Nanobody design against a bacterial methylmalonyl-CoA epimerase

The starting design is a nanobody that sits against a short helix of a bacterial methylmalonyl-CoA epimerase and the loops and strand beside it. All structures and binding outcomes here are computed, not measured. Residues are numbered sequentially along each chain, not by an antibody scheme.

Target: MNLTLHHIGVLVKSIPESAAFYLQMGYELRSQIIHDPTQTAYVQFLKLPTDRSYLELISPDRPDGRLNNALQKGGGLNHVCYSTNDIDGCSAWLRDTGFFLIAEPVAAVAFDGRRVAWFRGRDRLLVELVEAGSEGAL

Starting nanobody: QVQLQESGGGLVQPGGSLRLSCAASGDISGAEGLGWYRQSPGKQRELVATILSSGFIVHVYSVKGRFTISRENAKNAWYLQMNSLKPEDTGVYYCHAFDRRRGNSWGQGTQVTVSS

In silico complex, binder last:
């Protein structure tokens, strides 16, 4: 099992407003604002030039639902995502070691169809897995 | 979805100036961000400058001090004044608007070419 930290997800009220503050901290935009209706979210990736992992800003695409509920409770740090060359094998291992499966591997808009899977850890950490991309991909 | 139209692109010598204009059809008063992006051949679109709903303005480092974004609410328009142009500023410039209700709105793009 070969995991690499891909991104930290942060739930925000407004992606443009939050991105502006991270830009002042020296972050660079690494994607457009991407709409993923299946995840009920807009997302945007940023990265410090020296980092290997992304910051993912997340905002709800509708006025109700789970992301709005979490945002009303203050938003902020939402999840960590790891990339893997074997999402099915990693998913099986997580289930065997006490992570609770939230969502089976399914294609994600932000990753050009690469699959993501979601787990809740015993410490209540929300964990995302994403299939590893080719060089230059998110 | 709001339709956006750029104007003001063209060919200019290094050190020259251009002013880009974006005209929007429909109401953009609730937009979370109004901006300009550019795309060089073979690269992804990158932010150049944005105005937030609060009035706060961001320019990326490579254009800071040379480019100025501005907004004219009465005309439903925003602008990019580009001074001291360099060959690396060459690309297609897109105006952009975003909010969560309407999503992303993009113009068709206007070519800016800086060459001697």
């Amino acid at each position: 099992m070969n995991l690499t930290l891909h991104h930290i997800g942060v739930l925000v009220k407004s992606i443009p407003e939050s991105a502006a503050f991270y830009l002042q901290m020296g972050y660079e935009l690494r994607s457009q604002i991407i709409h993923d209706p299946t995840q009920t979210a807009y997302v945007q990736f940023l990265k410090l030039p020296t980092d290997r992992s992304y910051l993912e800003l997340i905002s709800p695409d509708r006025p109700d639902g789970r992301l709005n509920n979490a945002l009303q409770k203050g938003g902020g740090l939402n999840h960590v995502c790891y990339s893997t060359n074997d999402i099915d094998g990693c998913s099986a291992w997580l289930r065997d070691t006490g992570f609770f499966l939230i969502a089976e591997p399914v294609a994600a808009v932000a990753f050009d169809g690469r699959r993501v899977a979601w787990f809740r850890g015993r410490d209540r950490l929300l964990v995302e897995l994403v299939e590893a991309g080719s060089e230059g991909a998110l | 979805q709001v339709q956006l139209q750029e104007s003001g692109g063209g060919l200019v010598q290094p050190g020259g100036s251009l002013r880009l204009s974006c005209a929007a059809s429909g109401d953009i008063s609730g937009a979370e961000g109004l901006g300009w992006y550019r795309q060089s051949p073979g690269k992804q679109r990158e932010l150049v400058a944005t105005i937030l709903s609060s009035g706060f303005i961001v320019h990326v480092y490579s254009v800071k001090g040379r480019f100025t974004i501005s907004r004219e609410n009465a005309k439903n328009a925003w602008y990019l004044q580009m001074n001291s142009l360099k060959p690396e500023d060459t690309g297609v410039y897109y105006c952009h608007a975003f909010d969560r209700r309407r999503g992303n709105s993009w113009g068709q793009g206007t070519q800016v070419t800086v060459s001697s």

The nanobody's CDR2 loop covers the helix, with Leu52 against target Pro16 and Glu17, Val58 against Ala20 and Leu23, and Phe56 against Gln24. From CDR1, Glu32 hydrogen-bonds to target Ser14. In CDR3, Phe98 lies among target Pro16, Ile33 and Tyr42, flanked by hydrogen bonds from Arg100 and Asn104. Framework residues Tyr37, Arg45 and Trp106 meet target Gln32, while Leu47 meets target Leu29. Each mutant below is built from the best design so far and compared with it.

What happens on changing the nanobody's asparagine 104 to proline? This CDR3 asparagine hydrogen-bonds to the backbone of target Ile33.

Result: The mutant is predicted to bind far worse, and the model cannot place it reliably on the target. Proline has no hydrogen-bond donor and restricts the backbone, so it may both remove the link to Ile33 and distort the loop.

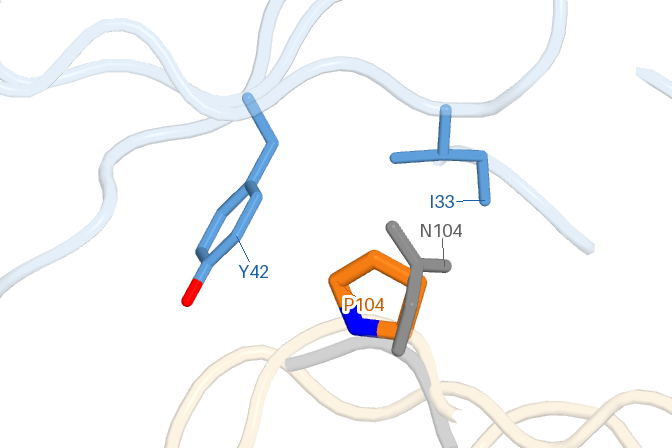
Asparagine 104 to proline near target Ile33 and Tyr42, with the old side chain in gray, the new one in orange and target residues in blue. Each close-up shows one of several predicted models, with close polar atoms joined by dashes; a bond that most other predictions lack is treated as absent in the text.

How does leucine 52 to tyrosine fare? The leucine, in CDR2, rests on Pro16 and Glu17 of the target helix.

Result: It ranks far worse, with no dependable binding arrangement. The space against the helix may suit leucine's shape too closely to accept a long, rigid ring.

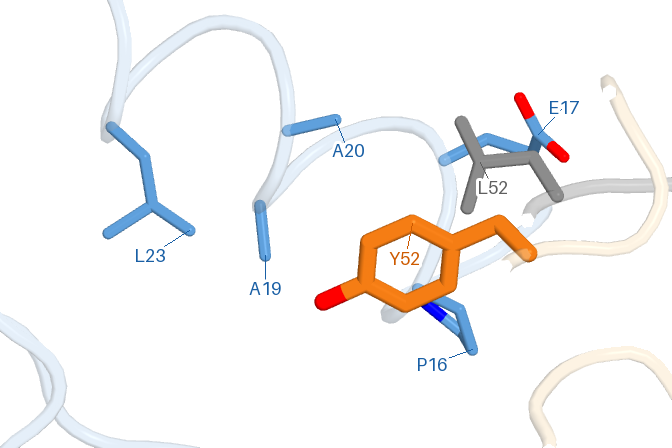
Leucine 52 to tyrosine, with target Pro16, Glu17, Ala19, Ala20 and Leu23.

What about glycine 103 to asparagine? This CDR3 glycine only grazes target Tyr42.

Result: By the model, the mutant is much less likely to bind, and its position is uncertain. So faint a contact does not explain the loss. Glycine may allow a bend or a close approach that a side chain obstructs.

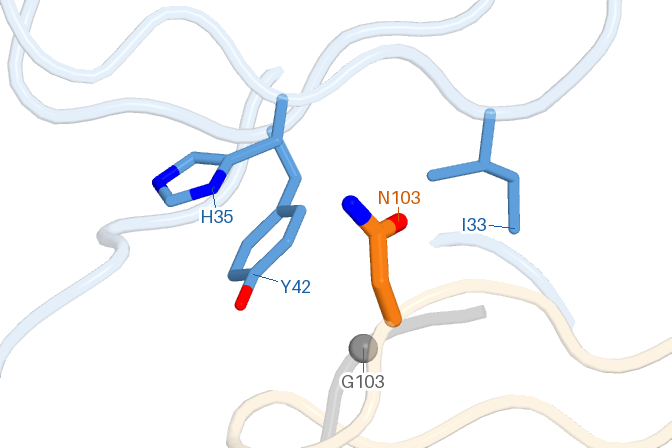
Glycine 103 to asparagine, with target Ile33, His35 and Tyr42.

What follows from pairing leucine 52 to isoleucine with arginine 100 to leucine? Leu52 touches the target helix, while Arg100 in CDR3 lies against target Tyr42 and hydrogen-bonds to it through its own backbone.

Result: A far weaker binder is expected, and no convincing complex emerges. Isoleucine branches closer to the backbone than leucine, which could spoil the fit at 52, and leucine at 100 brings no charge or polar tip. Either swap could be responsible.

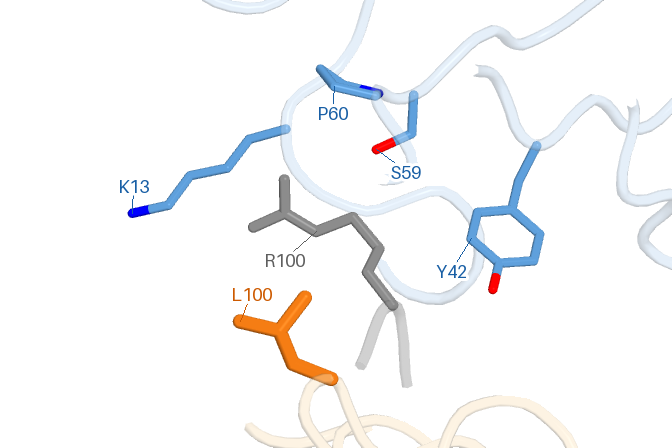
Arginine 100 to leucine, overlaid on the earlier design's pose, with target Lys13, Tyr42, Ser59 and Pro60.

How does the design respond to phenylalanine 98 to proline together with asparagine 104 to phenylalanine? Phe98 contacts target Pro16, Ile33 and Tyr42, and Asn104 bonds to the Ile33 backbone.

Result: Predicted binding is far worse, without a trustworthy placement. The pair takes a large ring out of a hydrophobic patch and removes a hydrogen-bonding side chain. Both losses are plausible causes, and this mutant cannot separate them.

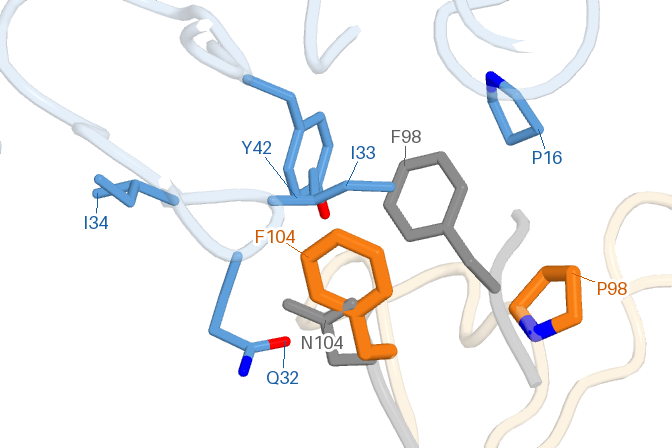
Phenylalanine 98 to proline and asparagine 104 to phenylalanine, overlaid on the earlier pose, with target Pro16, Gln32, Ile33, Ile34 and Tyr42.

What is the effect of serine 53 to lysine plus arginine 102 to isoleucine? Ser53 in CDR2 brushes target Glu17, and Arg102 in CDR3 makes no consistent contact.

Result: The mutant ranks far worse, and the model settles on no clear pose. A lysine near a glutamate might suggest a salt bridge, but nearby opposite charges do not guarantee one. The old contacts explain neither the loss nor which swap causes it.

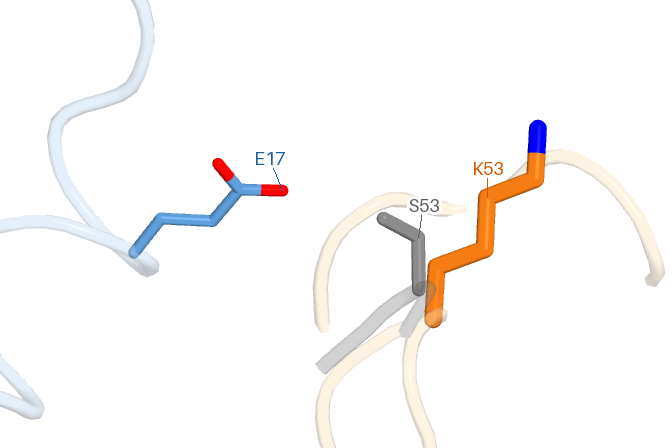
Serine 53 to lysine, overlaid on the earlier pose, with target Glu17.

What does valine 58 to proline do? This CDR2 valine sits against Ala20 and Leu23 on the target helix.

Result: The mutant is predicted to bind better and becomes the best design so far. Pro58 keeps those contacts and also reaches target Gln24, while the backbone of the nanobody's neighbouring His59 gains a hydrogen bond to Gln24. Proline probably supplies a compact nonpolar surface while holding the backbone in a shape that suits this bond.

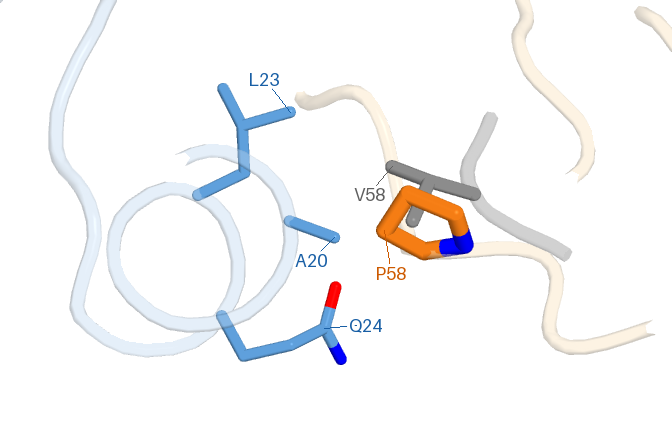
Valine 58 to proline, with target Ala20, Leu23 and Gln24.

With Pro58 carried forward, how does phenylalanine 98 to valine compare? The phenylalanine ring lies among target Pro16, Ile33 and Tyr42.

Result: This is expected to be a much weaker binder, with no reliable docking. Valine is hydrophobic too, but is probably too short to span those residues.

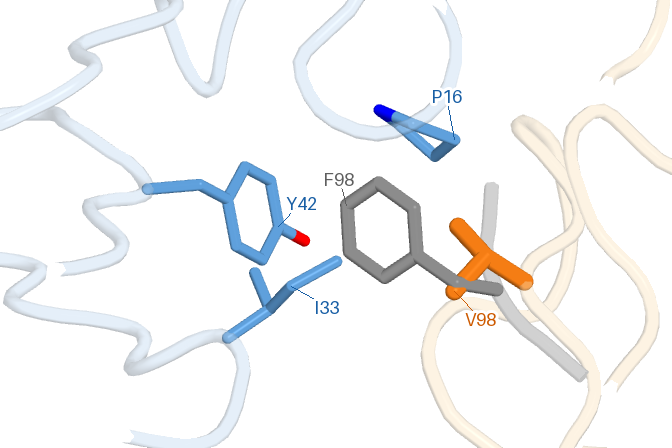
Phenylalanine 98 to valine, overlaid on the earlier pose, with target Pro16, Ile33 and Tyr42.

What comes of glycine 33 to alanine combined with proline 58 to valine? Gly33 in CDR1 lightly touches target Pro16, and Pro58 meets target Ala20, Leu23 and Gln24.

Result: The model finds binding far less likely and gives no credible pose. Restoring valine undoes the earlier gain, but the starting design docks with valine there and differs from this mutant only at 33. That points to the alanine, whose methyl group may crowd Pro16 or alter the loop.

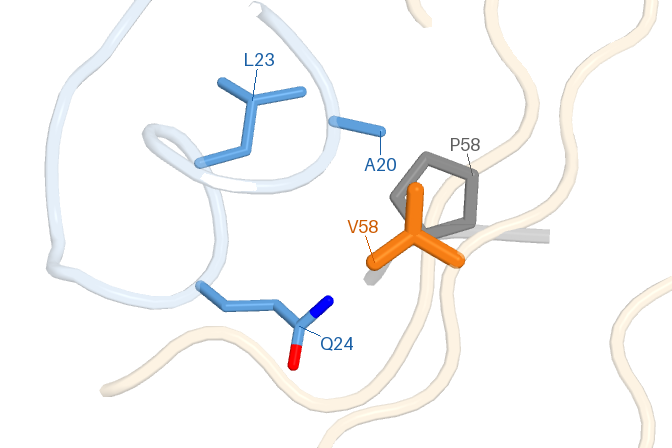
Proline 58 to valine, with target Ala20, Leu23 and Gln24.

How do glutamate 32 to tyrosine and asparagine 104 to tyrosine fare together? Glu32 hydrogen-bonds to target Ser14 and leans on Pro16, while Asn104 bonds to the backbone of target Ile33.

Result: They rank far worse, leaving the complex poorly defined. Tyrosine can form hydrogen bonds, but its hydroxyl sits at the end of a bulky ring and may miss the partners that the shorter side chains reach. Neither swap can be blamed alone.

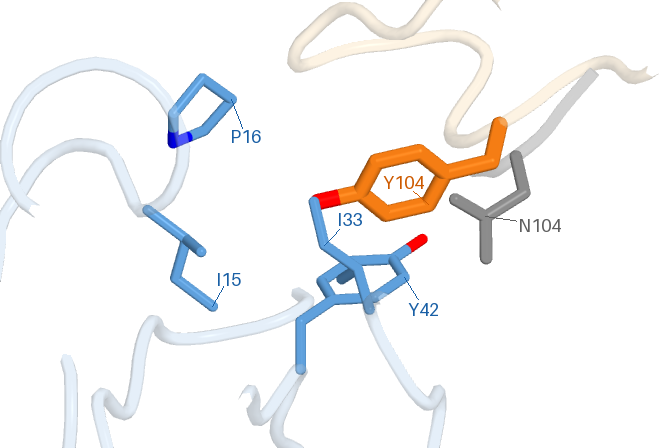
Asparagine 104 to tyrosine, overlaid on the earlier pose, with target Ile15, Pro16, Ile33 and Tyr42.

What happens with proline 58 to methionine and histidine 59 to valine? Pro58 contacts target Ala20, Leu23 and Gln24, and the His59 backbone bonds to Gln24.

Result: The mutant is predicted to bind worse. Met58 touches only Leu23, and Val59 has no lasting contact. The nanobody's Leu52 also loses touch with target Ala20, as does Phe56 with Gln24. CDR2 seems to sit less snugly on the helix, through methionine's length, a backbone shift at 59, or both.

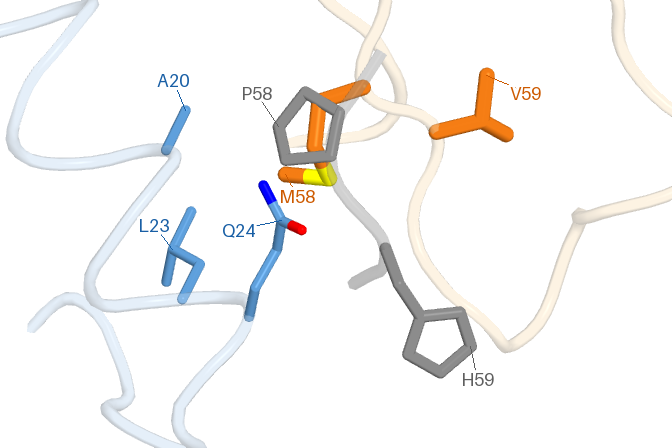
Proline 58 to methionine and histidine 59 to valine, with target Ala20, Leu23 and Gln24.

What about proline 58 to glutamate alone? The proline covers target Ala20, Leu23 and Gln24.

Result: A far weaker binder is expected, and the model cannot position it with confidence. Glutamate gives up proline's rigidity and brings a charge to a largely nonpolar spot, where shedding its water is likely to be costly.

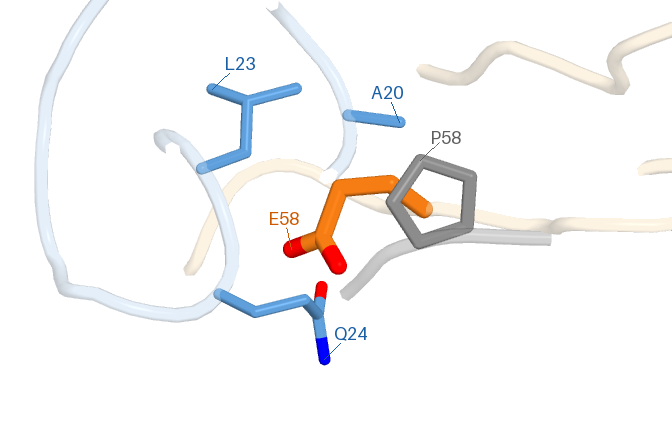
Proline 58 to glutamate, overlaid on the earlier pose, with target Ala20, Leu23 and Gln24.

How does phenylalanine 98 to asparagine turn out? The ring being replaced contacts target Pro16, Ile33 and Tyr42.

Result: It ranks far worse, with no well-defined complex. Asparagine is both smaller and polar. Together with valine, it suggests that this patch needs a broad hydrophobic side chain.

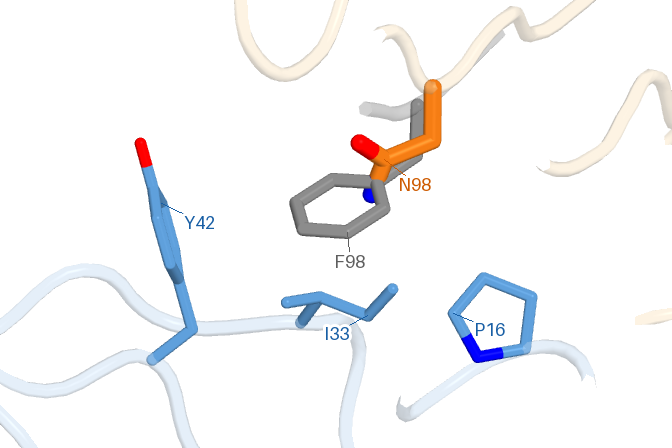
Phenylalanine 98 to asparagine, overlaid on the earlier pose, with target Pro16, Ile33 and Tyr42.

What is the effect of glycine 103 to alanine? The glycine makes only glancing contact with target Tyr42.

Result: The mutant is much less likely to bind, by the model, and lacks a dependable pose. Since alanine and asparagine both fare poorly, the position probably relies on glycine's backbone freedom or its lack of a side chain.

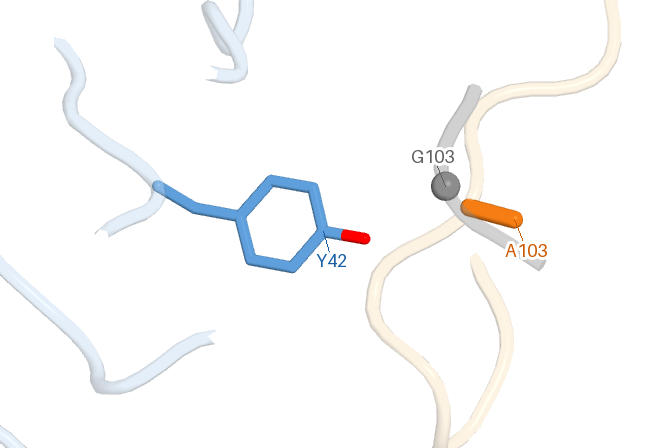
Glycine 103 to alanine, overlaid on the earlier pose, with target Tyr42.

What follows from leucine 34 to valine with arginine 100 to lysine? Leu34 in CDR1 has no regular target contact. In the best design so far, Arg100 hydrogen-bonds to the backbone of target Lys13, besides its backbone bond and packing with Tyr42.

Result: The mutant is predicted to bind better, and both swaps are kept. Lys100 preserves arginine's contacts and adds hydrogen bonds to target Ser59 and the backbone of Pro60. Its compact charged tip may fit among these oxygen atoms better than arginine's broad, flat group. Val34 stays off the target but could influence the loop, so the gain cannot be assigned to lysine alone.

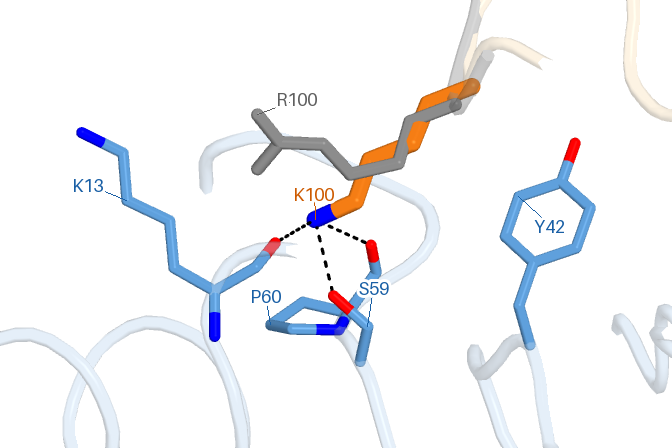
Arginine 100 to lysine, with target Lys13, Tyr42, Ser59 and Pro60.

The best design overall carries leucine 34 to valine, valine 58 to proline and arginine 100 to lysine. It ranks far better than the start, though its predicted interface is only moderately confident.

Final nanobody: QVQLQESGGGLVQPGGSLRLSCAASGDISGAEGVGWYRQSPGKQRELVATILSSGFIPHVYSVKGRFTISRENAKNAWYLQMNSLKPEDTGVYYCHAFDKRRGNSWGQGTQVTVSS

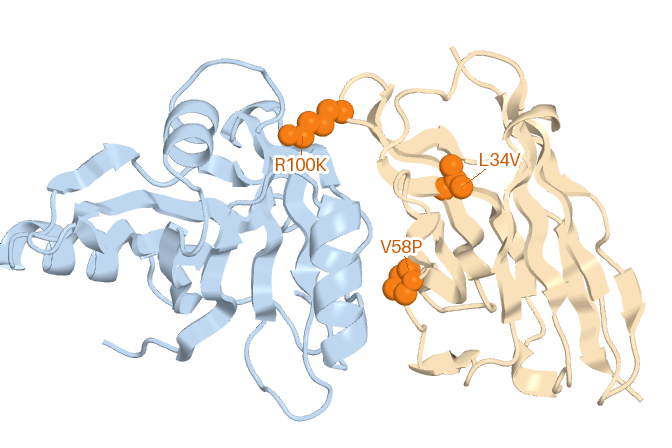
The final complex, with the target in pale blue, the nanobody in pale orange and the side chains that differ from the start as orange spheres.

Against the target helix, the predictions favor close nonpolar packing from the nanobody's Leu52, Phe56 and a compact, rigid Pro58, with the backbone at 59 bonding to target Gln24. They favor a large aromatic side chain at 98 for the patch formed by target Pro16, Ile33 and Tyr42. Around these they favor well-placed polar groups: Glu32 for target Ser14, Asn104 for the Ile33 backbone, and Lys100, tested only alongside Val34, for target Lys13, Ser59 and Pro60. Framework Leu47, Tyr61 and Trp106 add contacts with target Leu29, Gly26 and Gln32 respectively, but their importance is untested. The predictions argue against a smaller side chain at 98, tyrosine at 52, a negative charge at 58, proline at 104, and added bulk at Gly103 and probably Gly33, even though those glycines hardly meet the target.